A glutamate set among lysines and arginines marks the largely helical binding site on this target, a Myb/SANT-like domain-containing protein from Lactuca virosa. The binder is a 67-residue, three-helix minibinder. All structures and binding effects described here are calculated, and only experiment could confirm them.

Target sequence: MDSNTERRLPLWDTPTHMVFVELCLNEARLGNKPGSHFNKAGYDNLINNMKEQTGKTLNHKQIKIDWESMKRDWRLFDRLMRLESGIGWDPVNKSIVASSEWWDEKIKVDKDYDKFRGKNLEMYQTHYVALFRDYVTVGDIS

Starting binder: MSFEEAYREFQKSLEALDDEEIEAFMRAEDEFKASLSPDLSEEEQEELLFDFQLDFLRRLDAARRAQ

Backbone model:
């Protein structure tokens, strides 16, 4: 639960974040994301549906902050998966297989790479791909 | 400055915007993105967009402090 400390990073608990990601996809399907940003209608719908489905009261700025956080996470994930060697993929757990040394080197470059370590990454391969590219990822993963 | 540090500055600056400023920022982003060459990769476009975003927010902050 949030403390009385100002929220500077747009972090939500996992269930709330999943709702937000699904709502973002719905807005994209409705045509409310022309390009890389939601239009006004998209932001309004995200605010209303987040309130309805999670009880959270948000404004355009908070939605923008959360969206930009997702874009950063996508950028880091995409770089990790497209540009790196020496890693494997666990298709059951949907996770990166790499040595502790490999992770330590990546985390020295950017501490936020640590968020991918030991985690199910399916959402990045599915929802984020659909949200942050001009087209669905080409290849066998779809 | 590292990208991690730049991103933290970006977040902090974004949180400081009022309603008029967030709307102006979003319009400027849309115009900037529309001006980018379609020949750029998605990564290159996002890097340029981030540079634009940070510069825009720094200019707003400087203008606010000059009041």
């Amino acid at each position: 639960m949030d403390s009385n400390t100002e929220r500077r990073l747009p972090l939500w608990d996992t269930p709330t974040h999943m709702v937000f990601v699904e709502l973002c996809l719905n807005e994209a399907r409705l045509g409310n994301k022309p390009g890389s940003h939601f239009n006004k209608a998209g932001y309004d719908n995200l605010i209303n549906n987040m309130k309805e489905q999670t009880g959270k009261t948000l404004n355009h700025k908070q939605i923008k902050i959360d969206w930009e956080s997702m874009k950063r996470d996508w950028r880091l994930f995409d770089r990790l998966m497209r540009l790196e060697s020496g890693i494997g993929w666990d298709p059951v757990n949907k996770s990166i297989v790499a040595s502790s040394e490999w992770w330590d080197e990546k985390i020295k470059v950017d501490k936020d790479y640590d968020k991918f370590r030991g985690k199910n990454l399916e959402m990045y391969q599915t929802h984020y791909v659909a949200l942050f590219r001009d087209y669905v990822t080409v290849g066998d993963i779809s | 400055m590292s990208f991690e540090e730049a991103y933290r500055e970006f977040q902090k600056s974004l949180e400081a915007l009022d309603d008029e400023e967030i709307e102006a920022f979003m319009r400027a982003e849309d115009e900037f993105k529309a001006s980018l060459s379609p020949d750029l990769s998605e990564e290159e476009q996002e890097e340029l967009l981030f540079d634009f975003q940070l510069d825009f927010l720094r200019r707003l902050d400087a203008a606010r402090r000059a009041q």

Binder helix 1 lies along target I65, E68 (that glutamate) and R72, helix 2 meets target H37, Y43 and K64, and helix 3 reaches target K71 and R75. Every swap is in the binder. Each mutant is compared with the reference, the best design so far, initially the starting binder.

The mutant E4L/E42R/E46K is predicted to bind worse. Binder E46 had formed a salt bridge with target K71, whereas the new lysine pairs with target D13 in a different pose, and L4 finds no lasting partner. Reversing the charges may have redirected the binder.

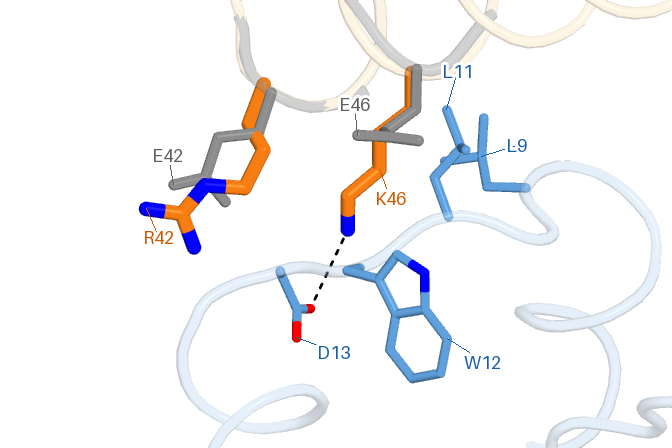
E46K and E42R near target W12 and D13, with the old binder laid onto the new pose (old side chains gray, new orange, target residues blue). The close-ups each come from a single predicted structure, whose polar contacts are dashed; the discussion ignores those that don't recur across predictions.

F3Y/E4G is favored by the calculation and becomes the reference. Binder E4 had pressed a negative charge against target D110, and glycine plausibly relieves that repulsion. The ring at binder position 3 stays on target R72 but leaves R75.

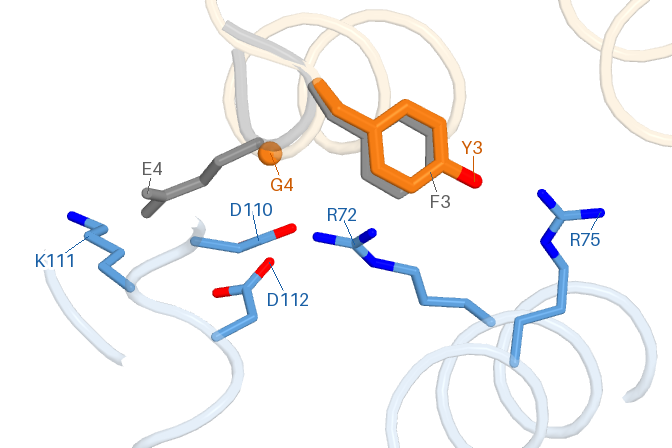
E4G and F3Y beside target R72, R75 and D110.

With Y3D/Y7D/F10Y, the modelled interaction gets much weaker. Both binder tyrosines had rested on target R72. Now D3 only grazes target R79, and D7 loses the hydrogen bonds to the backbone of target E68 and S69, although Y10 gains one to E68. Rings seem to suit this arginine better than short acids.

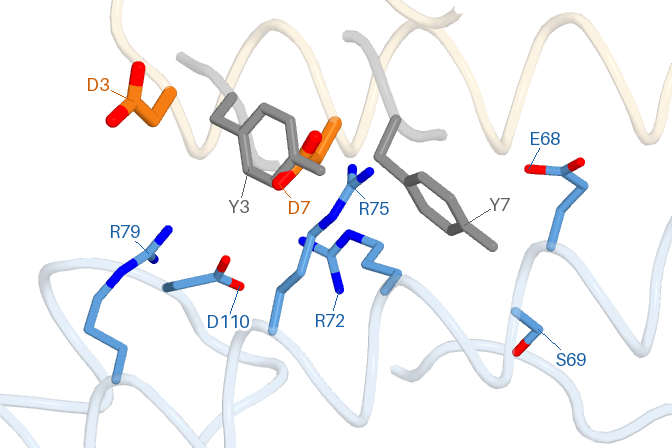
Y7D and Y3D near target E68, S69, R72 and R79.

L14I/E42K/E43Y is predicted to bind far worse. Binder L14 covered target K64 and I65, but isoleucine, branching nearer the backbone, reaches only I65. The binder also trades the E43 salt bridge with target R82 for tyrosine packing on target R75, and K42 draws back from target Y135.

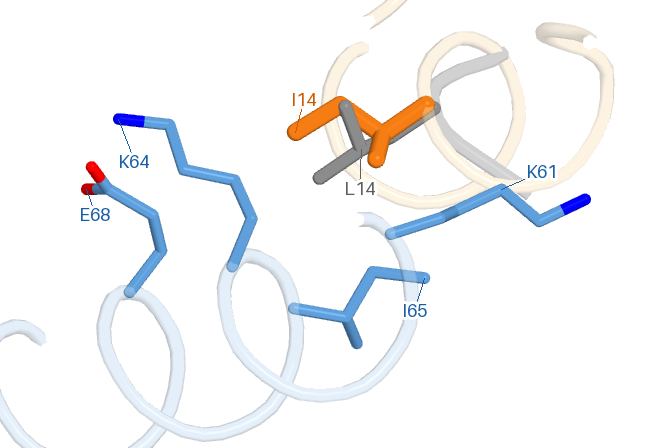
L14I facing target K64, I65 and E68.

The calculation favors Y7H/K33D/E43D, which is carried forward as the reference. The compact binder H7 keeps a hydrogen bond to the target E68 backbone and lies against both E68 and R72. Binder D33 bonds to target S36, while Y3 and G4 gain target L76 and D110, respectively. Binder D43 exchanges a salt bridge for an acidic neighbor, target D78, so not every swap need be helping.

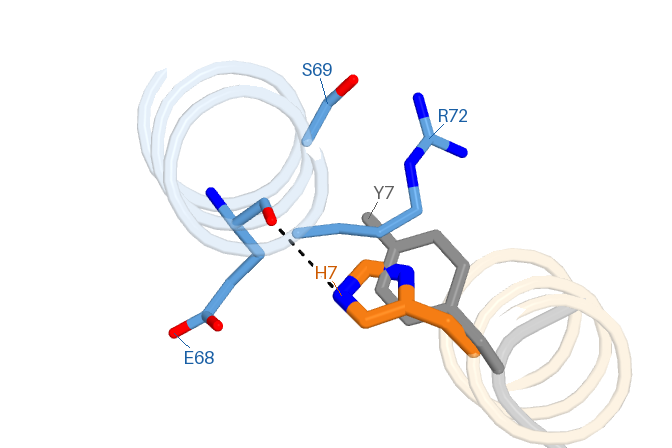
Y7H beside target E68, S69 and R72.

L14A/E29K/E47D is strongly disfavored by the calculation, and no reliable pose emerges. Alanine removes most of the side chain that covered target K64 and I65, and lysine would turn the binder E29 salt bridge with target K64 into a repulsion. Binder E47 had no stable contact to lose.

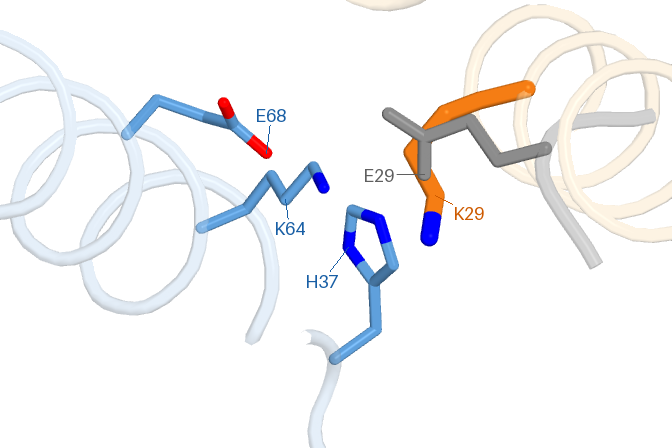
E29K with target H37, K64 and E68.

For E15W/L17Y/F50Y, predicted binding is much worse. Binder positions 15 and 17 keep their backbone hydrogen bonds to target K61, W15 spreads onto target K61 and Q62, and position 50 stays clear of the target. However, binder H7 loses its bond to target E68 and L14 leaves target K64, suggesting that the added bulk shifts helix 1.

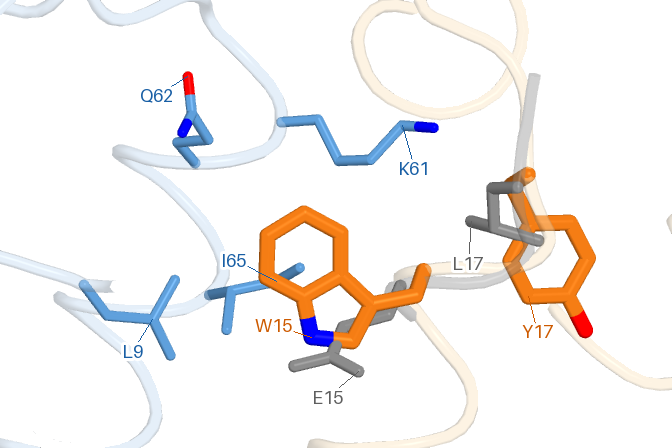
E15W and L17Y around target K61, Q62 and I65.

The modelled interaction weakens with S2L/E15R/M26N. Binder R15 reproduces the glutamate's contacts, and N26 trades packing on target Y43 for hydrogen bonds to target H37, H60 and K64. These apparently do not offset the loss of target D110 from binder position 2 and of target E68 from binder H7.

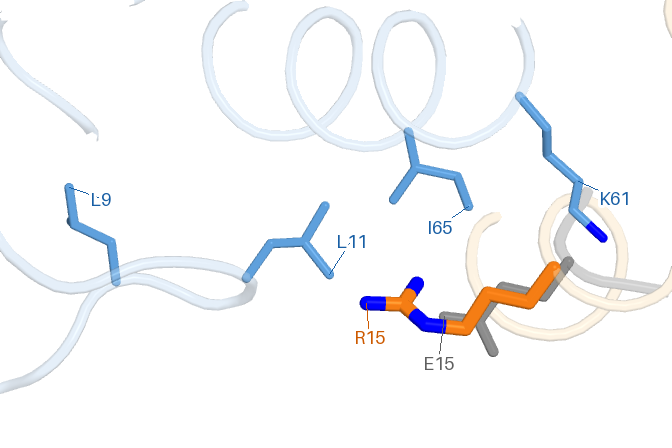
E15R near target K61 and I65.

Y3F/H7Y, which restores two starting residues, is disfavored by the calculation. Both rings still touch target R72, but binder F3 loses target L76, and Y7 no longer packs on target E68 despite bonding to its backbone. Binder S2 and G4 also release target D110.

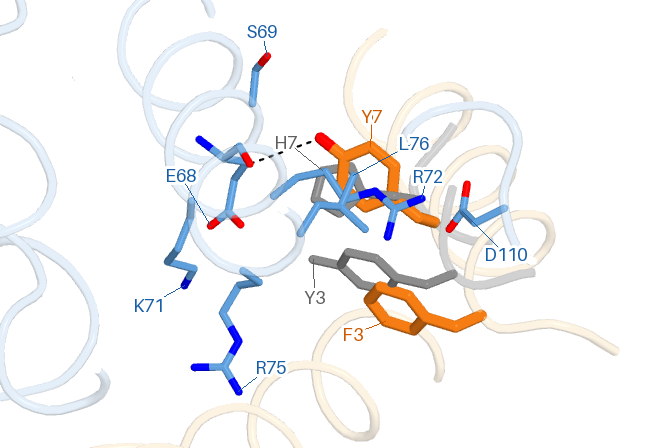
H7Y and Y3F near target E68, R72 and L76.

G4P/H7Y is predicted to bind worse. Proline, which has no amide hydrogen, touches target D110 without the backbone hydrogen bond that glycine made. Binder Y7 retains only target R72, and Y3 slips off target R72 and L76.

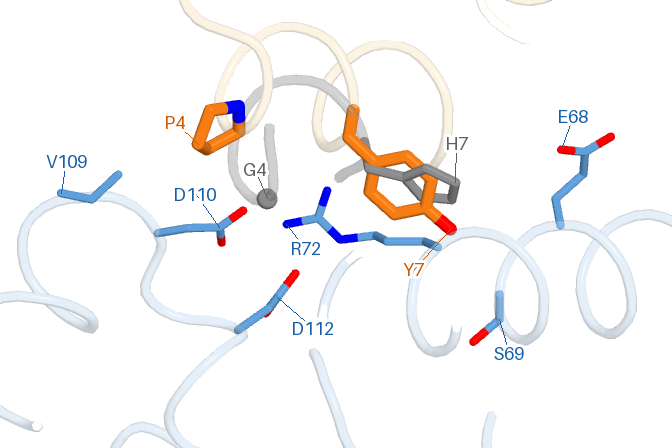
H7Y and G4P near target E68, R72 and D110.

H7A/Q11H/E29Y makes the modelled interaction far weaker, leaving the placement uncertain. The swaps remove the ring on target E68 and R72, the glutamine bonded to the target I65 backbone, and the acid paired with target K64. Their effects cannot be separated.

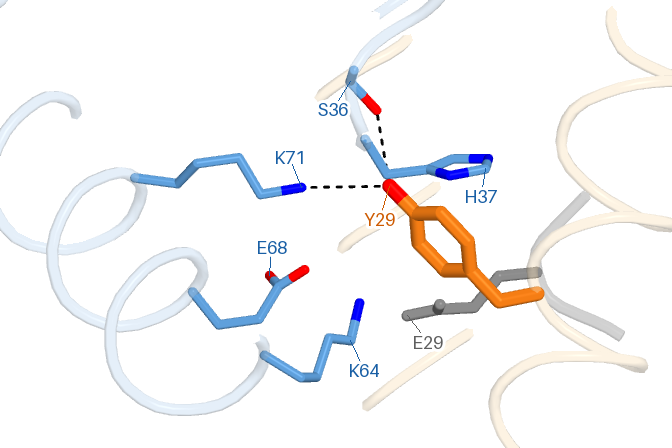
E29Y with target H37, K64 and E68.

The calculation strongly disfavors L17W/D30L/D43E. Binder E43 gains salt bridges to target R79 and R82, and W17 keeps the backbone bond to target K61. Leucine, though, cannot replace the hydrogen bond from binder D30 to target H37, and helix 1 loses contacts with target I65, L76 and D110, which may matter more.

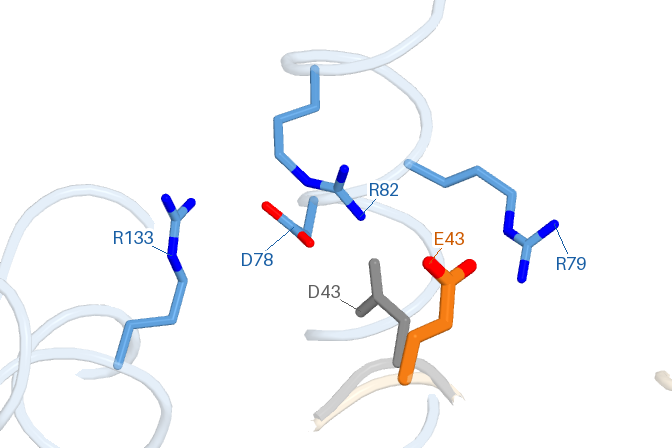
D43E among target D78, R79 and R82.

S2F/F10Q/D43E is predicted to bind worse. Binder E43 pairs with target R75, and Q10 adds a hydrogen bond to target E68. Meanwhile binder F2 leaves target D110, Y3 leaves target R72 and L76, and H7 loses its bond to target E68. Again, new salt bridges seem not to compensate for a loosened helix 1.

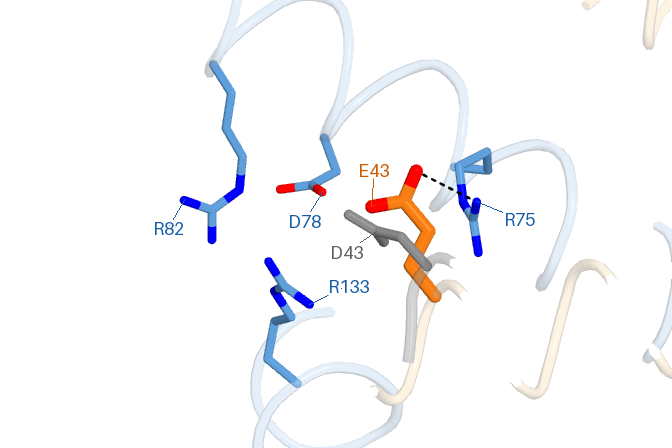
D43E near target R75, D78 and R82.

With Q11S/E42V, the modelled interaction is essentially unchanged, and the reference is kept. The shorter binder S11 loses the bond to the target I65 backbone, while V42 packs against target Y135 instead of pairing with target R133. Either these contacts matter little or the changes cancel.

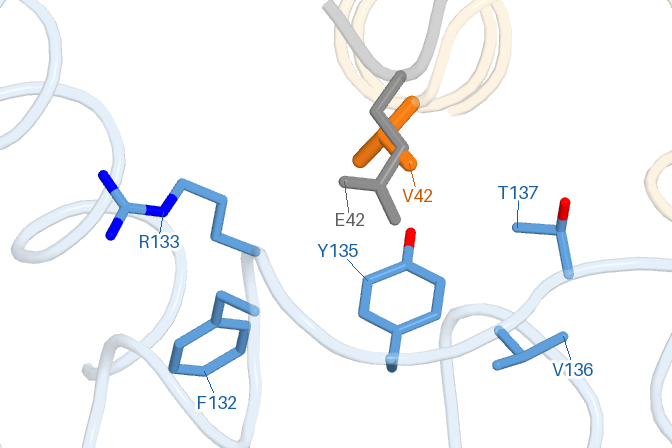
E42V beside target R133 and Y135.

E29R/D33E/Q53I is heavily disfavored by the calculation and yields no dependable complex. Arginine would place a positive charge beside target K64, its former salt-bridge partner at this position. Glutamate lengthens the side chain bonded to target S36, and isoleucine cannot make the glutamine's hydrogen bond to target E68.

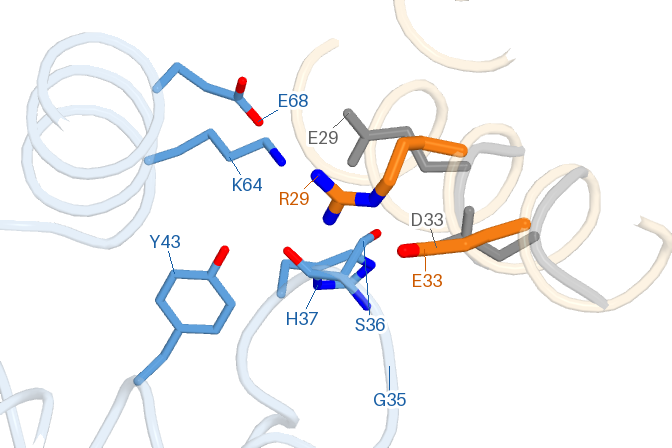
E29R and D33E near target S36, H37 and K64, with the mutant laid onto the earlier design's pose.

Predicted binding is far worse for G4I/L14V. Binder I4 only brushes target D110, without glycine's backbone bond, and the salt bridge from binder R8 to target D112 disappears. Binder V14 keeps target I65 but exchanges K64 for K61, so it too fails to reproduce the leucine's reach.

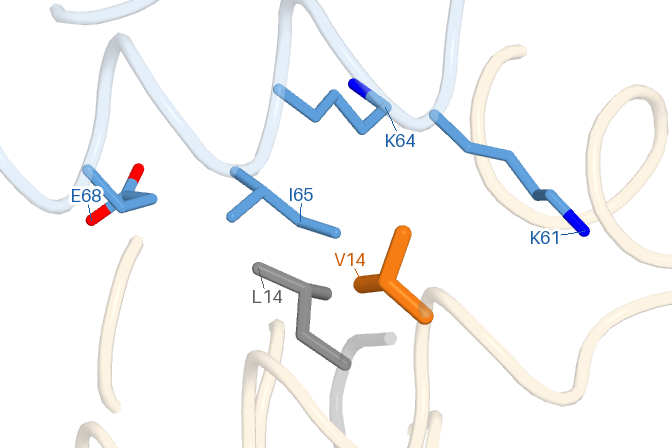
L14V facing target K61, K64 and I65.

The modelled interaction becomes much weaker with I22E/E29D/F50Y, and the pose is unresolved. Binder position 22 loses the nonpolar side chain that lay on target K61, while position 50 had no lasting target contact. Aspartate preserves the charge at binder position 29 but may be too short to pair with target K64.

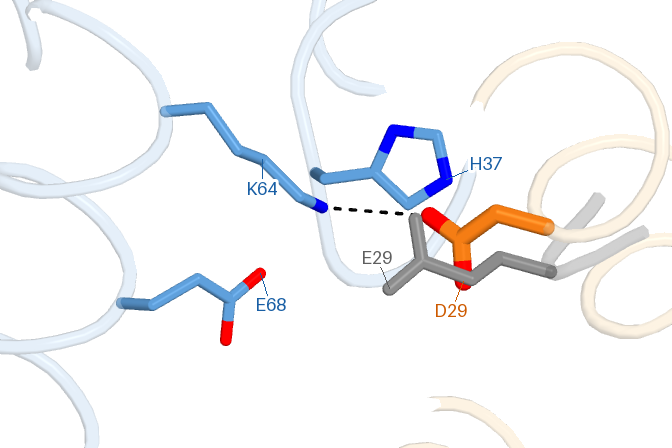
E29D with target H37, K64 and E68.

R8Q/E23F is predicted to bind worse. Neutral binder Q8 loses the salt bridge to target D112, and helix 1 also gives up hydrogen bonds to target D110 and E68. Binder F23 packs against target H60 where the glutamate had hydrogen-bonded.

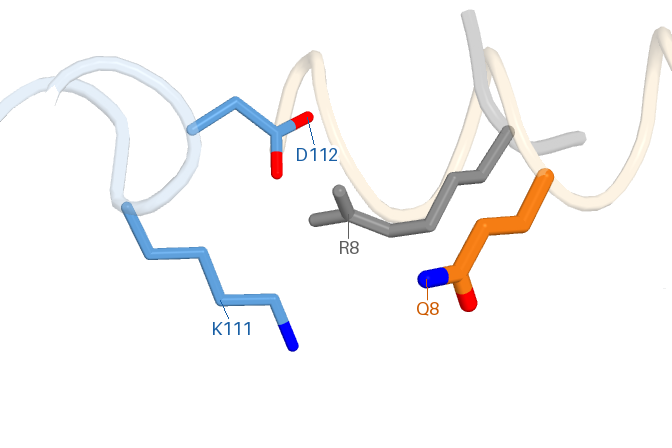
R8Q near target K111 and D112.

S13G/E23F/M26L is favored by the calculation and becomes the reference. Binder M26 touched target Y43, whereas leucine also covers target H60 and K64, and binder F23 and I22 join it on H60. Position 13 makes no steady target contact before or after. This nonpolar cluster is a plausible source of the gain, and the return of E23F suggests that R8Q was the liability in the preceding mutant.

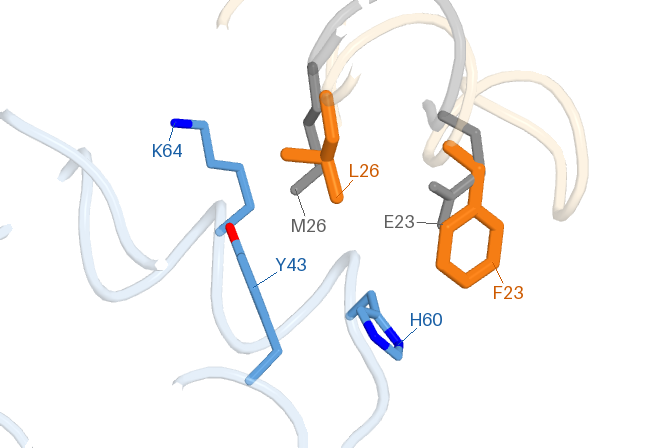
M26L and E23F against target Y43, H60 and K64.

This mutant is the best design overall, carrying F3Y, E4G, Y7H, S13G, E23F, M26L, K33D and E43D. It is predicted to bind far better than the starting binder, with a confidently modelled interface.

Final binder: MSYGEAHREFQKGLEALDDEEIFAFLRAEDEFDASLSPDLSEDEQEELLFDFQLDFLRRLDAARRAQ

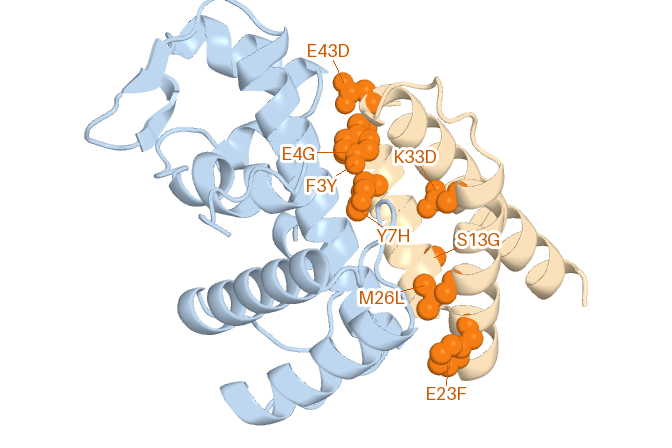
The final complex, with the target pale blue, the binder pale orange, and side chains that differ from the start as orange spheres.

Because swaps were always combined, preferences at single positions remain inferences. On binder helix 1, the predictions favor tyrosine at 3 against target R72 and L76, glycine at 4 beside target D110, histidine at 7 over target E68 and R72, arginine at 8 for target D112, and leucine at 14 across target K64 and I65. On helix 2, they favor nonpolar side chains at 22, 23 and 26 around target H60, glutamate at 29 for target K64, and aspartates at 30 and 33 near target H37. On helix 3, the favored designs keep E46 and Q53, which meet target K71 and E68 in the final model.

The predictions argue against an acid or a bulky residue at binder position 4, acids in place of the rings at 3 and 7, and smaller or β-branched residues at 14. Every mutant that replaces binder E29 loses a reliable pose. Extra salt bridges or hydrogen bonds are not favored when they come with a loosened helix 1.